# An antibody Fv against human PPT2

The target is human PPT2, a lysosomal thioesterase. The site is a stretch of surface where several loops meet helices and strands, mixing aromatic, aliphatic and polar side chains. All structures and binding effects here are computed predictions, with nothing measured at the bench.

Target: SYKPVIVVHGLFDSSYSFRHLLEYINETHPGTVVTVLDLFDGRESLRPLWEQVQGFREAVVPIMAKAPQGVHLICYSQGGLVCRALLSVMDDHNVDSFISLSSPQMGQYGDTDYLKWLFPTSMRSNLYRICYSPWGQEFSICNYWHDPHHDDLYLNASSFLALINGERDHPNATVWRKNFLRVGHLVLIGGPDDGVITPWQSSFFGFYDANETVLEMEEQLVYLRDSFGLKTLLARGAIVRCPMAGISHTAWHSNRTLYETCIEPWLS

Starting Fv: VH: QVQLVQSGAEVKKPGSSVKVSCKASGGTFSNYAISWVRQAPGQGLEYLGYIIPIYGTPNYNEKFKGRVTITADKSTSTAYMELSSLRSEDTAVYYCARGSKYFDWTPYYMDVWGQGTMVTVSS VL: DVVMTQSPLSLPVTLGQPASISCRSSQSLVHSDGNTYLYWFQQRPGQSPRRLIYKVSNRDSGVPDRFSGSGSGTDFTLKISRVEAEDVGVYYCMQGTYWPPTFGQGTKLEIK

Computed backbone of the complex, before any changes:
């Protein structure tokens, strides 16, 4: 039998978005128990990410307890950050495959329709004034906003991303790294035609330097210092990078070729 | 000073397959996109697809999906493009091209090109 | 697929005179990251294509400064300030903003 699959959705999202993914899993892995967590739907996805992590933690504990052989996580967009934080804070998780579907793992520095809706007069070059304030950090979008031109503000003000990346000192950092390293595989999925995640390489732990040149995962300080375990995972052969062009942000969970190529092999 | 050297010209019958190789020298290979583009006689350029060898996962222009297979061998710094079920309209020069490093990447930069491989499909 | 339309398709030019090639896309080429992925290639007779211009206006290393690119949105231009004999060949624009990349039909530049 196949391990249970837990699905965590993204910003302004709900369980209905994953109907095609559920169909694909059922066709290729019949009998798999798939749970799409129905928490923080729609506007509730704007709540602070630590609040979301706590709620999702409570939901996954009984599922993991019923599956001592392990579970898989499929985590979409903002949901991938929630899942990575879960893996860090849970000393008893039993996740084999952590599958990150176009998630802004190193942050976001791009204008989106959602940002324009929330902050209609702001552009990416000045959004740091909102996001790096205590008020701004009450919105999930700002919890992973990463302005490469104001790195000192990011490092000081980020209440979520800078902490889970180990970019700012935290007393739990050693324990979080230990917990994250218990994952069997880290499967990174994304691509250049996503249209929302900026830079799209954030889904692969790449990000801008101060000149907006993208540095790859292996060039990032968090990798080089092994702050939360990326270097260790790569050395074990546990990181799978599966880029795919031609897929827009809302299509990652409804593209059959993407599923067959990047997801299906990891759902043992 | 990276160079891409392709395999020699081929003459093929309709219904058969052709596999063209593209060997990189004088630079790194595995973390750059390798694109394939073709040019029918007297016609323009048409994009087939790419592969990033470190990932091993190709991406194809939908127009050719099902007939084209793009692969890479990191140990020999060689990419391959195979086109099956050949038709007379597949007669073309087939080029490989290397883009920028994949994290600075679009495969569409195509700043280094191979010399081309003429594939002729006739009975 | 994004359609790229070049004009003219044939461009006879007197040596030393300027040349201008137009390229129009069926939709805006501005990517969500703010870049415009519009490229120009030159193909001399019997040779592989050579990239001249990337991202609208940036000349590649080794490309003479008589070549310049400009434009925005859907309308783009390649200019040669003074045509030389070595400039004979076919010029292609290409968009890389949308999958799959697509090329213009080509403009054949000839010396009168």
């Amino acid at each position: 039998s196949y391990k249970p699959v837990i699905v965590v959705h993204g910003l302004f999202d709900s369980s209905y978005s994953f109907r095609h993914l559920l169909e694909y899993i059922n066709e290729t892995h019949p009998g798999t128990v798939v749970t799409v967590l129905d928490l923080f739907d729609g506007r509730e996805s704007l709540r602070p990410l630590w609040e979301q992590v706590q709620g999702f933690r409570e939901a996954v504990v009984p599922i993991m307890a019923k599956a001592p052989q392990g579970v898989h996580l499929i985590c979409y967009s903002q949901g991938g950050l929630v899942c990575r934080a879960l893996l860090s804070v849970m000393d008893d998780h039993n996740v084999d495959s952590f599958i990150s579907l176009s998630s802004p793992q190193m942050g976001q520095y791009g204008d989106t329709d959602y940002l324009k809706w929330l902050f209609p007069t702001s552009m990416r070059s000045n959004l740091y004034r909102i996001c790096y304030s205590p008020w701004g950090q009450e919105f999930s979008i700002c919890n992973y906003w990463h302005d490469p031109h104001h790195d000192d503000l990011y490092l000081n003000a980020s209440s979520f991303l800078a902490l889970i990346n180990g970019e700012r000192d935290h007393p739990n950092a050693t324990v979080w790294r230990k917990n994250f390293l218990r994952v069997g595989h880290l499967v990174l999925i994304g691509g250049p035609d996503d249209g929302v995640i900026t830079p799209w390489q954030s889904s692969f732990f790449g990000f801008y330097d101060a000149n907006e040149t993208v540095l790859e995962m292996e060039e990032q300080l968090v990798y080089l210092r092994d702050s939360f375990g990326l270097k260790t995972l790569l050395a074990r052969g546990a990181i799978v990078r599966c880029p795919m062009a031609g897929i827009s942000h809302t299509a990652w969970h409804s593209n059959r070729t993407l599923y067959e190529t990047c997801i299906e092999p990891w759902l043992s | 000073q990276v160079q891409l050297v392709q395999s020699g010209a081929e003459v093929k019958k309709p219904g058969s397959s052709v596999k063209v190789s593209c060997k990189a020298s004088g630079g790194t290979f595995s973390n750059y996109a390798i694109s394939w583009v073709r040019q029918a006689p007297g016609q323009g350029l048409e994009y087939l697809g790419y592969i990033i060898p470190i990932y091993g996962t190709p991406n194809y222009n939908e127009k050719f999906k099902g007939r084209v297979t793009i692969t890479a061998d990191k140990s020999t710094s060689t990419a391959y493009m195979e086109l099956s079920s050949l038709r007379s309209e597949d007669t073309a020069v087939y080029y490989c091209a290397r883009g920028s490093k994949y994290f600075d990447w679009t495969p569409y930069y195509m700043d280094v090109w191979g010399q081309g491989t003429m594939v002729t499909v006739s009975s | 697929d994004v359609v790229m339309t070049q004009s003219p398709l044939s461009l006879p030019v007197t040596l030393g005179q300027p040349a201008s090639i137009s390229c129009r896309s069926s939709q805006s080429l501005v990517h969500s990251d703010g870049n415009t992925y519009l490229y120009w290639f030159q193909q001399r007779p019997g040779q592989s294509p050579r990239r001249l211009i990337y991202k609208v206006s940036n000349r590649d290393s080794g490309v003479p400064d008589r070549f310049s690119g400009s434009g925005s949105g859907t309308d783009f231009t390649l200019k040669i300030s003074r045509v030389e004999a070595e400039d004979v060949g076919v010029y292609y624009c290409m968009q890389g903003t949308y999958w799959p990349p697509t090329f213009g039909q080509g403009t054949k530049l000839e010396i009168k």

Binder residues carry HC (heavy chain) or LC (light chain), and unprefixed residues belong to PPT2. Numbering runs sequentially along each chain rather than by an antibody scheme.

## CDR-H2 and CDR-H3

HC I54E, HC P58A and HC W105S against PPT2: predicted to be far more favorable than the start. The starting Fv has no reliable placement, while this mutant settles onto the site. HC A58 grazes M244, HC S105 grazes W200 and Q201, and HC E54 makes no lasting contact. Removing a bulky tryptophan may let CDR-H3 fit, but these faint contacts cannot single out a swap. This becomes the current lead.

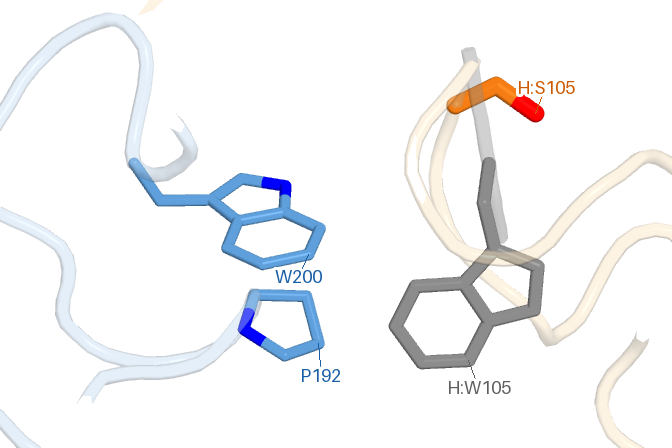
HC W105S near P192 and W200, with the old side chain gray, the new one orange and target residues blue. These views use one predicted model apiece and draw its polar contacts as dashes; some don't hold up in repeat predictions, and the text doesn't count them.

HC N59S with HC Y102W: a better predicted binder. HC Y102 lies against P192, W200 and P243, whereas the tryptophan gives up P192 and adds F204 and R241. Its broader ring plausibly suits this largely nonpolar patch. HC S59 keeps the hydrogen bond to the A245 backbone and also nestles against that residue. Nearby, HC Y55 gains a hydrogen bond to R241, while HC F103 leaves W200 and F204. Both swaps carry forward.

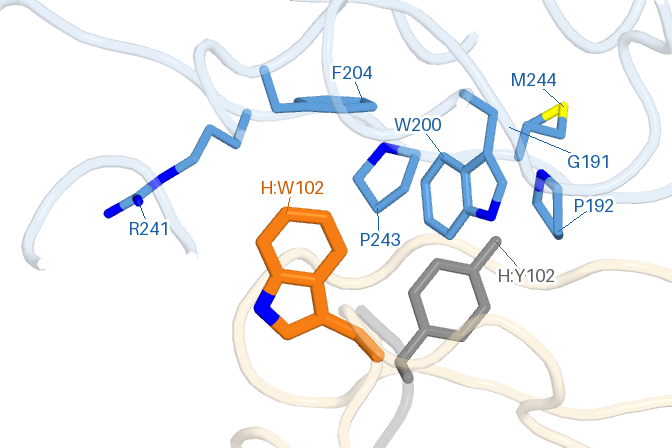
HC Y102W among P192, W200, F204, R241 and P243.

## CDR-L1 and the CDR-H2 tip

The way I see it, LC D33T is a large loss for predicted binding. The aspartate only brushes R124 and Y208, and the threonine only brushes W200. Losing a negative charge near R124 may matter, and HC S59 stops packing against A245, but the contacts do not explain so large a drop.

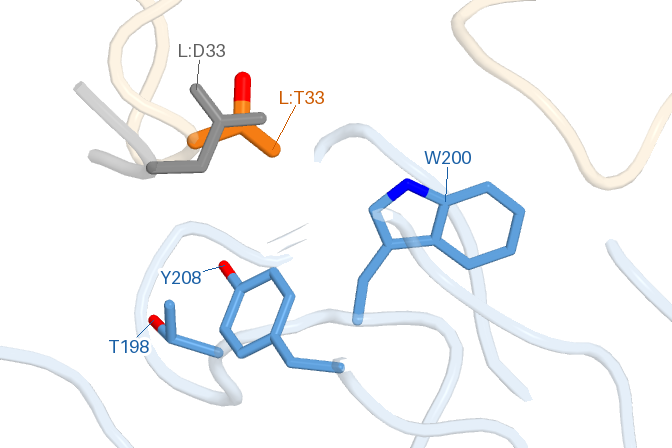
LC D33T with T198, W200 and Y208.

The HC Y55S and LC D33H pair badly hurts modelled binding. In the current lead, HC Y55 rests on R241 and P243 and hydrogen-bonds to R241. The mutant cannot be placed with confidence. Serine is probably too small to replace that ring, though the LC swap may share the blame. The current lead stands.

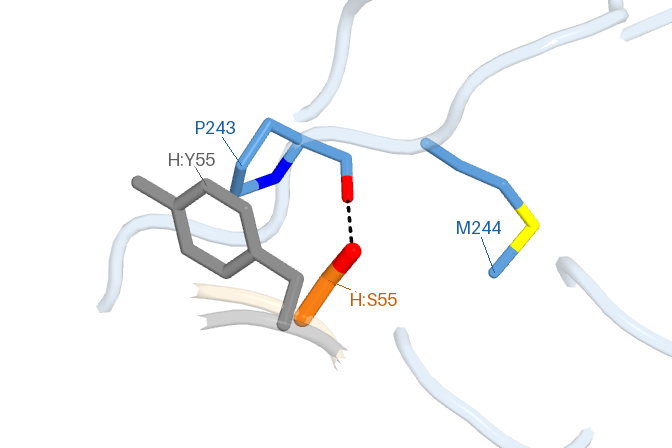
HC Y55S near P243 and M244, with the old binder laid onto the new pose.

## CDR-H2 along R241 to G246

HC Y50I at this site: computed to be favorable. The tyrosine presses on A245, which the isoleucine scarcely reaches. Around it, HC T57 moves from C242 to M244, HC Y108 meets D193, and the HC D104 backbone hydrogen-bonds to Q201, although HC Y55 loses its bond to R241 and HC W102 leaves F204. I infer that a smaller side chain lets the neighboring loops seat better. The swap joins the current lead.

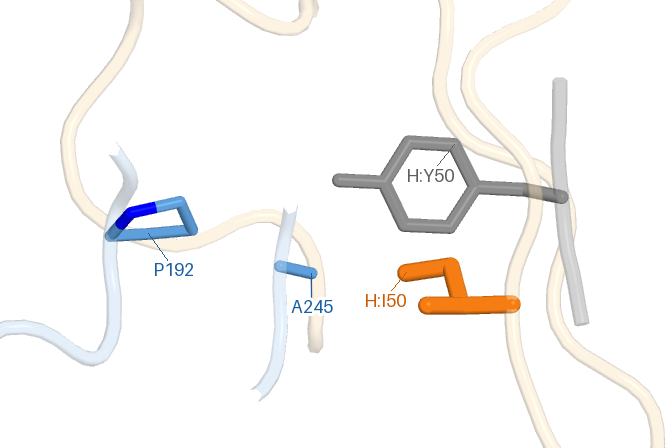
HC Y50I beside P192 and A245.

HC I50Y with HC S59H: a far worse binder in the prediction. The tyrosine packs against A245 and bonds to its backbone, while the histidine keeps serine's A245 bond and leans on M244 and G246. However, the pose shifts, and the backbone bonds from HC D104 to Q201 and HC S105 to W200 disappear. Extra bulk in CDR-H2 may unseat CDR-H3. Neither swap is kept.

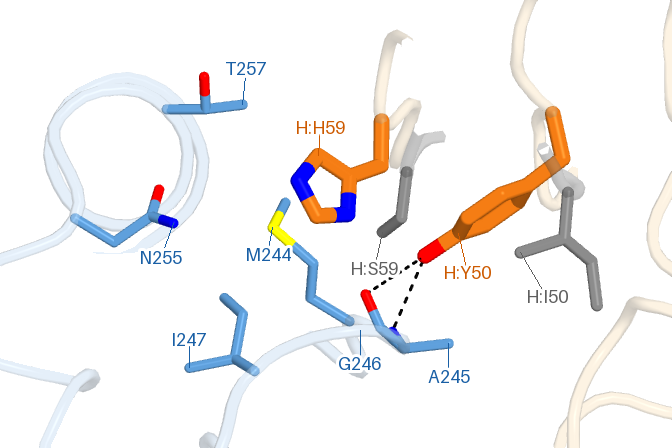
HC S59H and HC I50Y along M244, A245, G246 and I247.

As I read it, HC Y55L is a large loss for expected binding. The tyrosine covers R241 and P243, and with leucine the Fv has no dependable pose. This lone swap suggests that hydrophobicity is not enough, since a flat ring can lie along arginine and proline in a way a branched chain cannot. HC Y55 stays.

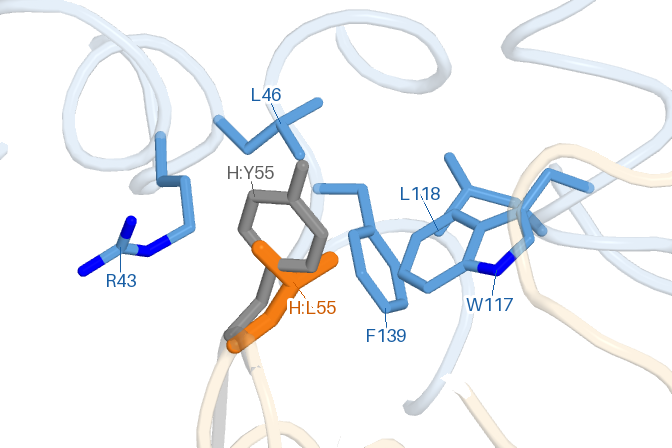
HC Y55L with R43, L46, W117, L118 and F139, the old binder laid onto the new pose.

Combining HC N31S, HC I50Y and HC S59N sharply hurts predicted binding. HC position 31 has no stable contact with either side chain. HC Y50 sits closer against A245, and HC N59 keeps the backbone bond there without serine's packing. Meanwhile HC I52 leaves P243 and HC T57 leaves M244, so the tyrosine may be propping its neighbors away. The mutant is dropped.

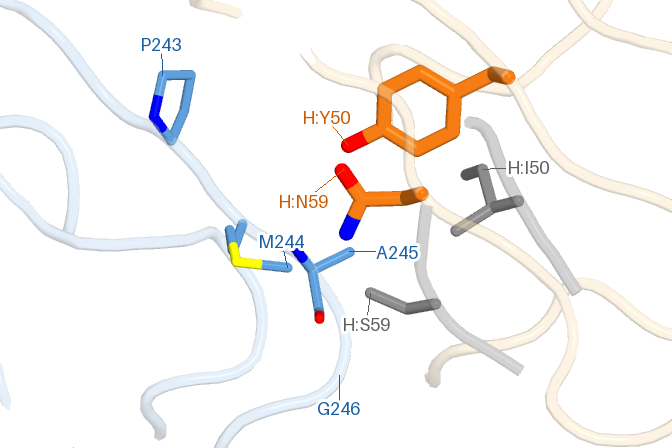
HC S59N and HC I50Y beside P243, M244, A245 and G246.

HC I50Y, HC T57V and HC S59N against PPT2: strongly unfavorable by computation. No trustworthy pose remains. In the current lead, HC T57 touches P243 and M244 and hydrogen-bonds to the P243 backbone. Valine has a similar shape but no hydroxyl, which could matter, yet the other swaps also fare badly in the previous mutant. None is retained.

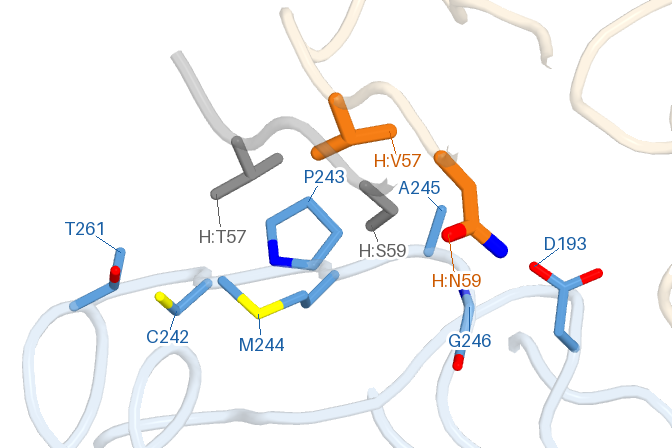
HC T57V and HC S59N with C242, P243, M244, A245, G246 and T261.

## The loops around Q201 and P192

HC I50Y, HC S59N and HC F103Y: a much worse modelled binder. HC F103 lies across Q201, V214 and E216, while tyrosine keeps only the E216 packing and the backbone bond to Q201. Its hydroxyl may sit poorly near V214, though the accompanying swaps confound this. HC Y50 and HC N59 both bond to A245, but LC S32 lets go of D111 and T198. The current lead is unchanged.

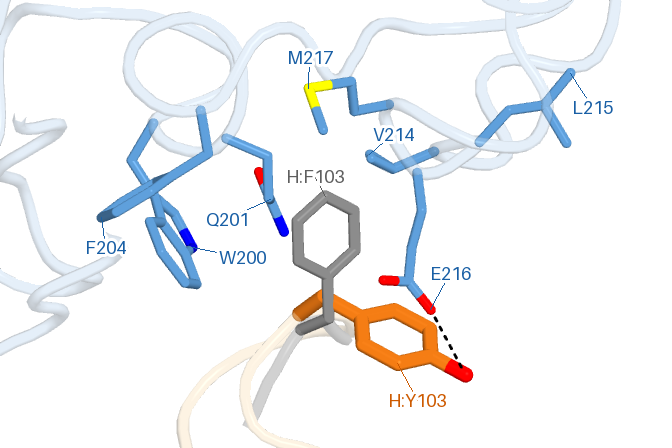
HC F103Y among W200, Q201, V214, L215 and E216.

To my eye, HC A33Y with HC S59N is a gain for predicted binding. HC A33 has no steady partner, whereas the tyrosine reaches P192, a natural pairing of aromatic ring and proline. The asparagine, longer than serine, bonds to the backbone of G246 as well as A245 and packs against M244 and G246. HC I50 closes onto A245, although HC D104 and HC S105 lose their backbone bonds. Both swaps enter the current lead, with their separate contributions unresolved.

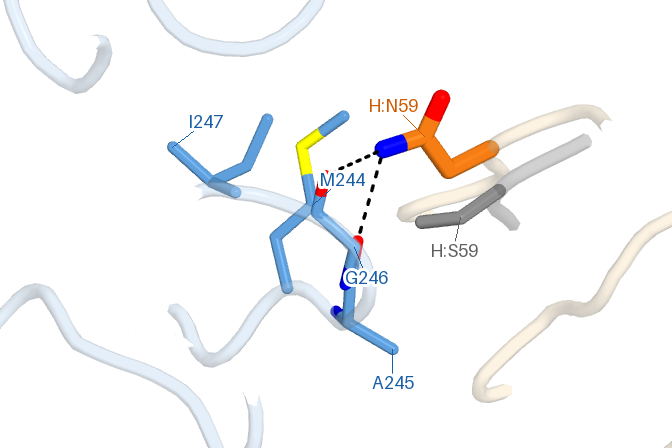
HC S59N beside M244, A245, G246 and I247.

The HC S105I and LC D33L change hurts computed binding. HC S105 hydrogen-bonds to Q201, while isoleucine merely skims P192, W200 and Q201. LC D33 has a backbone bond to R124, which leucine exchanges for packing on T198. HC Y33 also comes off P192. Greasy side chains seem a poor trade at one or both positions, and the polar residues stay.

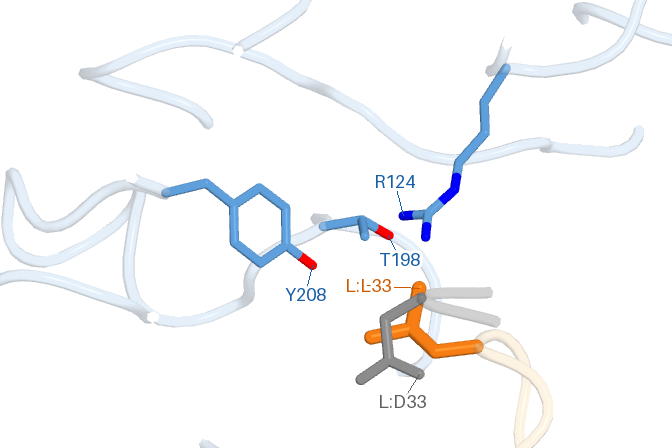
LC D33L with R124, T198 and Y208.

HC Y33A, HC I50Y and HC I52L on this target: predicted to be highly unfavorable. Alanine gives up P192, tyrosine adds a bond to the A245 backbone, and leucine touches P243 as isoleucine does. HC T57 loses its P243 packing, and HC N59 loses M244 and its G246 bond. The missing ring and a loosened CDR-H2 could both contribute. The current lead holds.

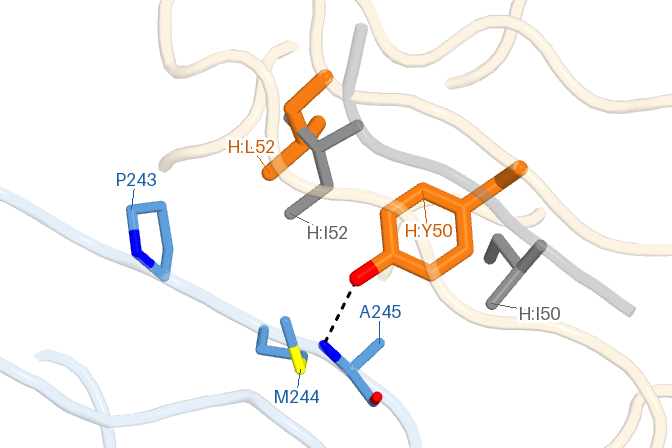
HC I50Y and HC I52L near P243, M244 and A245.

## The light chain near D193, with CDR-H2

HC I50Y, LC H31R and LC Y98H: a worse binder by prediction. LC H31 only grazes P192, while arginine bonds to its backbone and forms a salt bridge with D193. LC position 98 has no persistent contact before or after. As HC Y50 bonds to A245, HC Y33 slides from P192 to A245, and HC N59 loses M244 and its G246 bond. Those losses appear to outweigh the new charge pair, and nothing carries forward.

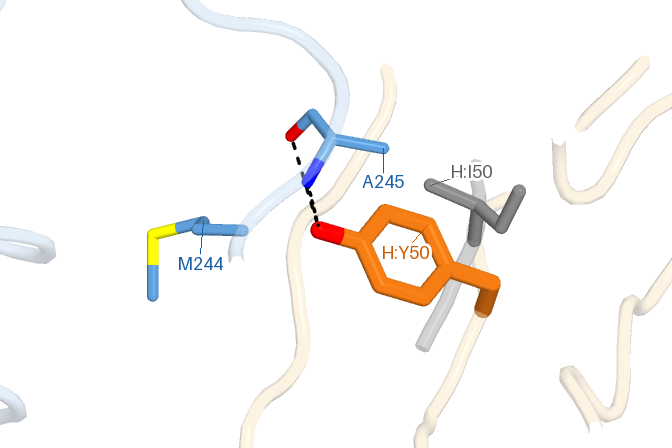
HC I50Y beside M244 and A245.

The way I see it, HC I50Y with LC H31R and LC T97S is a slight loss for modelled binding. This time the arginine only skirts the loop from P192 to G195, and LC S97 brushes D193 much as threonine does. HC Y50 again bonds to A245 while HC Y33 leaves P192 and HC N59 leaves M244, which may account for the dip. The current lead remains.

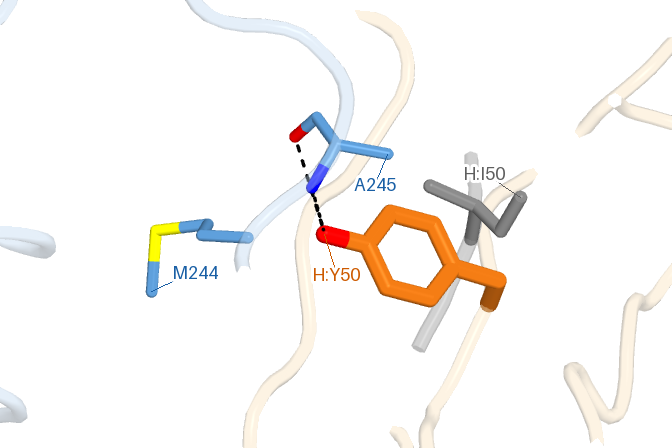
HC I50Y with M244 and A245.

The HC I50Y, LC H31R and LC Y98Q change slightly hurts expected binding. The arginine makes the P192 backbone bond and D193 salt bridge that histidine lacks, and LC Q98, like the tyrosine it replaces, finds no steady partner. HC Y50 gains its A245 bond, but HC Y33 again leaves P192 and HC N59 loosens. Because LC H31R never appears without HC I50Y, its own value is unknown. These swaps are not kept.

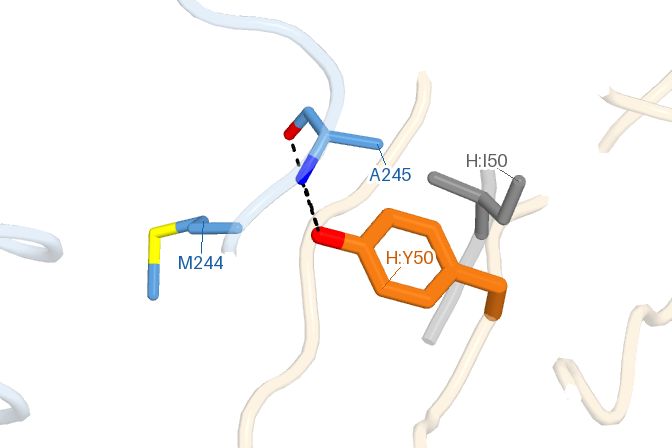
HC I50Y near M244 and A245.

## The whole interface

The best design overall is the lead reached with HC A33Y and HC S59N. It has a confidently modelled interface and is predicted to bind far better than the start. Its net swaps are HC A33Y, HC Y50I, HC I54E, HC P58A, HC Y102W and HC W105S, with HC N59 restored and the LC unchanged.

Final Fv: VH: QVQLVQSGAEVKKPGSSVKVSCKASGGTFSNYYISWVRQAPGQGLEYLGIIIPEYGTANYNEKFKGRVTITADKSTSTAYMELSSLRSEDTAVYYCARGSKWFDSTPYYMDVWGQGTMVTVSS VL: DVVMTQSPLSLPVTLGQPASISCRSSQSLVHSDGNTYLYWFQQRPGQSPRRLIYKVSNRDSGVPDRFSGSGSGTDFTLKISRVEAEDVGVYYCMQGTYWPPTFGQGTKLEIK

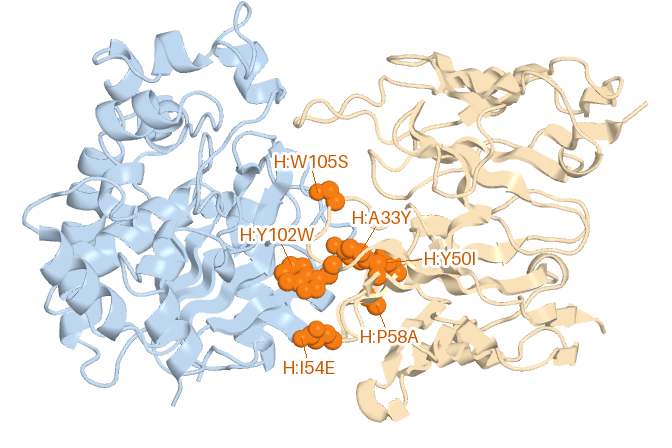
The final complex, with PPT2 pale blue, the Fv pale orange and side chains that differ from the start as orange spheres.

The predictions favor aromatic rings on the site's nonpolar surfaces: HC W102 against W200, F204, R241 and P243, HC Y55 over R241 and P243, HC F103 along V214 to E216, and HC Y33 on P192. They favor compact polar side chains at HC T57 and HC N59 to bond with the backbone from P243 to G246, beside aliphatic HC I50 and HC I52. Polar contacts complete the interface, with HC S105 at Q201, HC Y108 at D193, LC S32 at D111 and T198, and LC D33 at R124.

Single swaps argue against leucine at HC 55, threonine at LC 33 and tyrosine at HC 50. Combined swaps suggest, less firmly, avoiding bulky hydrophobic residues at HC 105. Across these predictions, a new hydrogen bond or salt bridge is no assurance of a gain when neighboring residues lose their fit.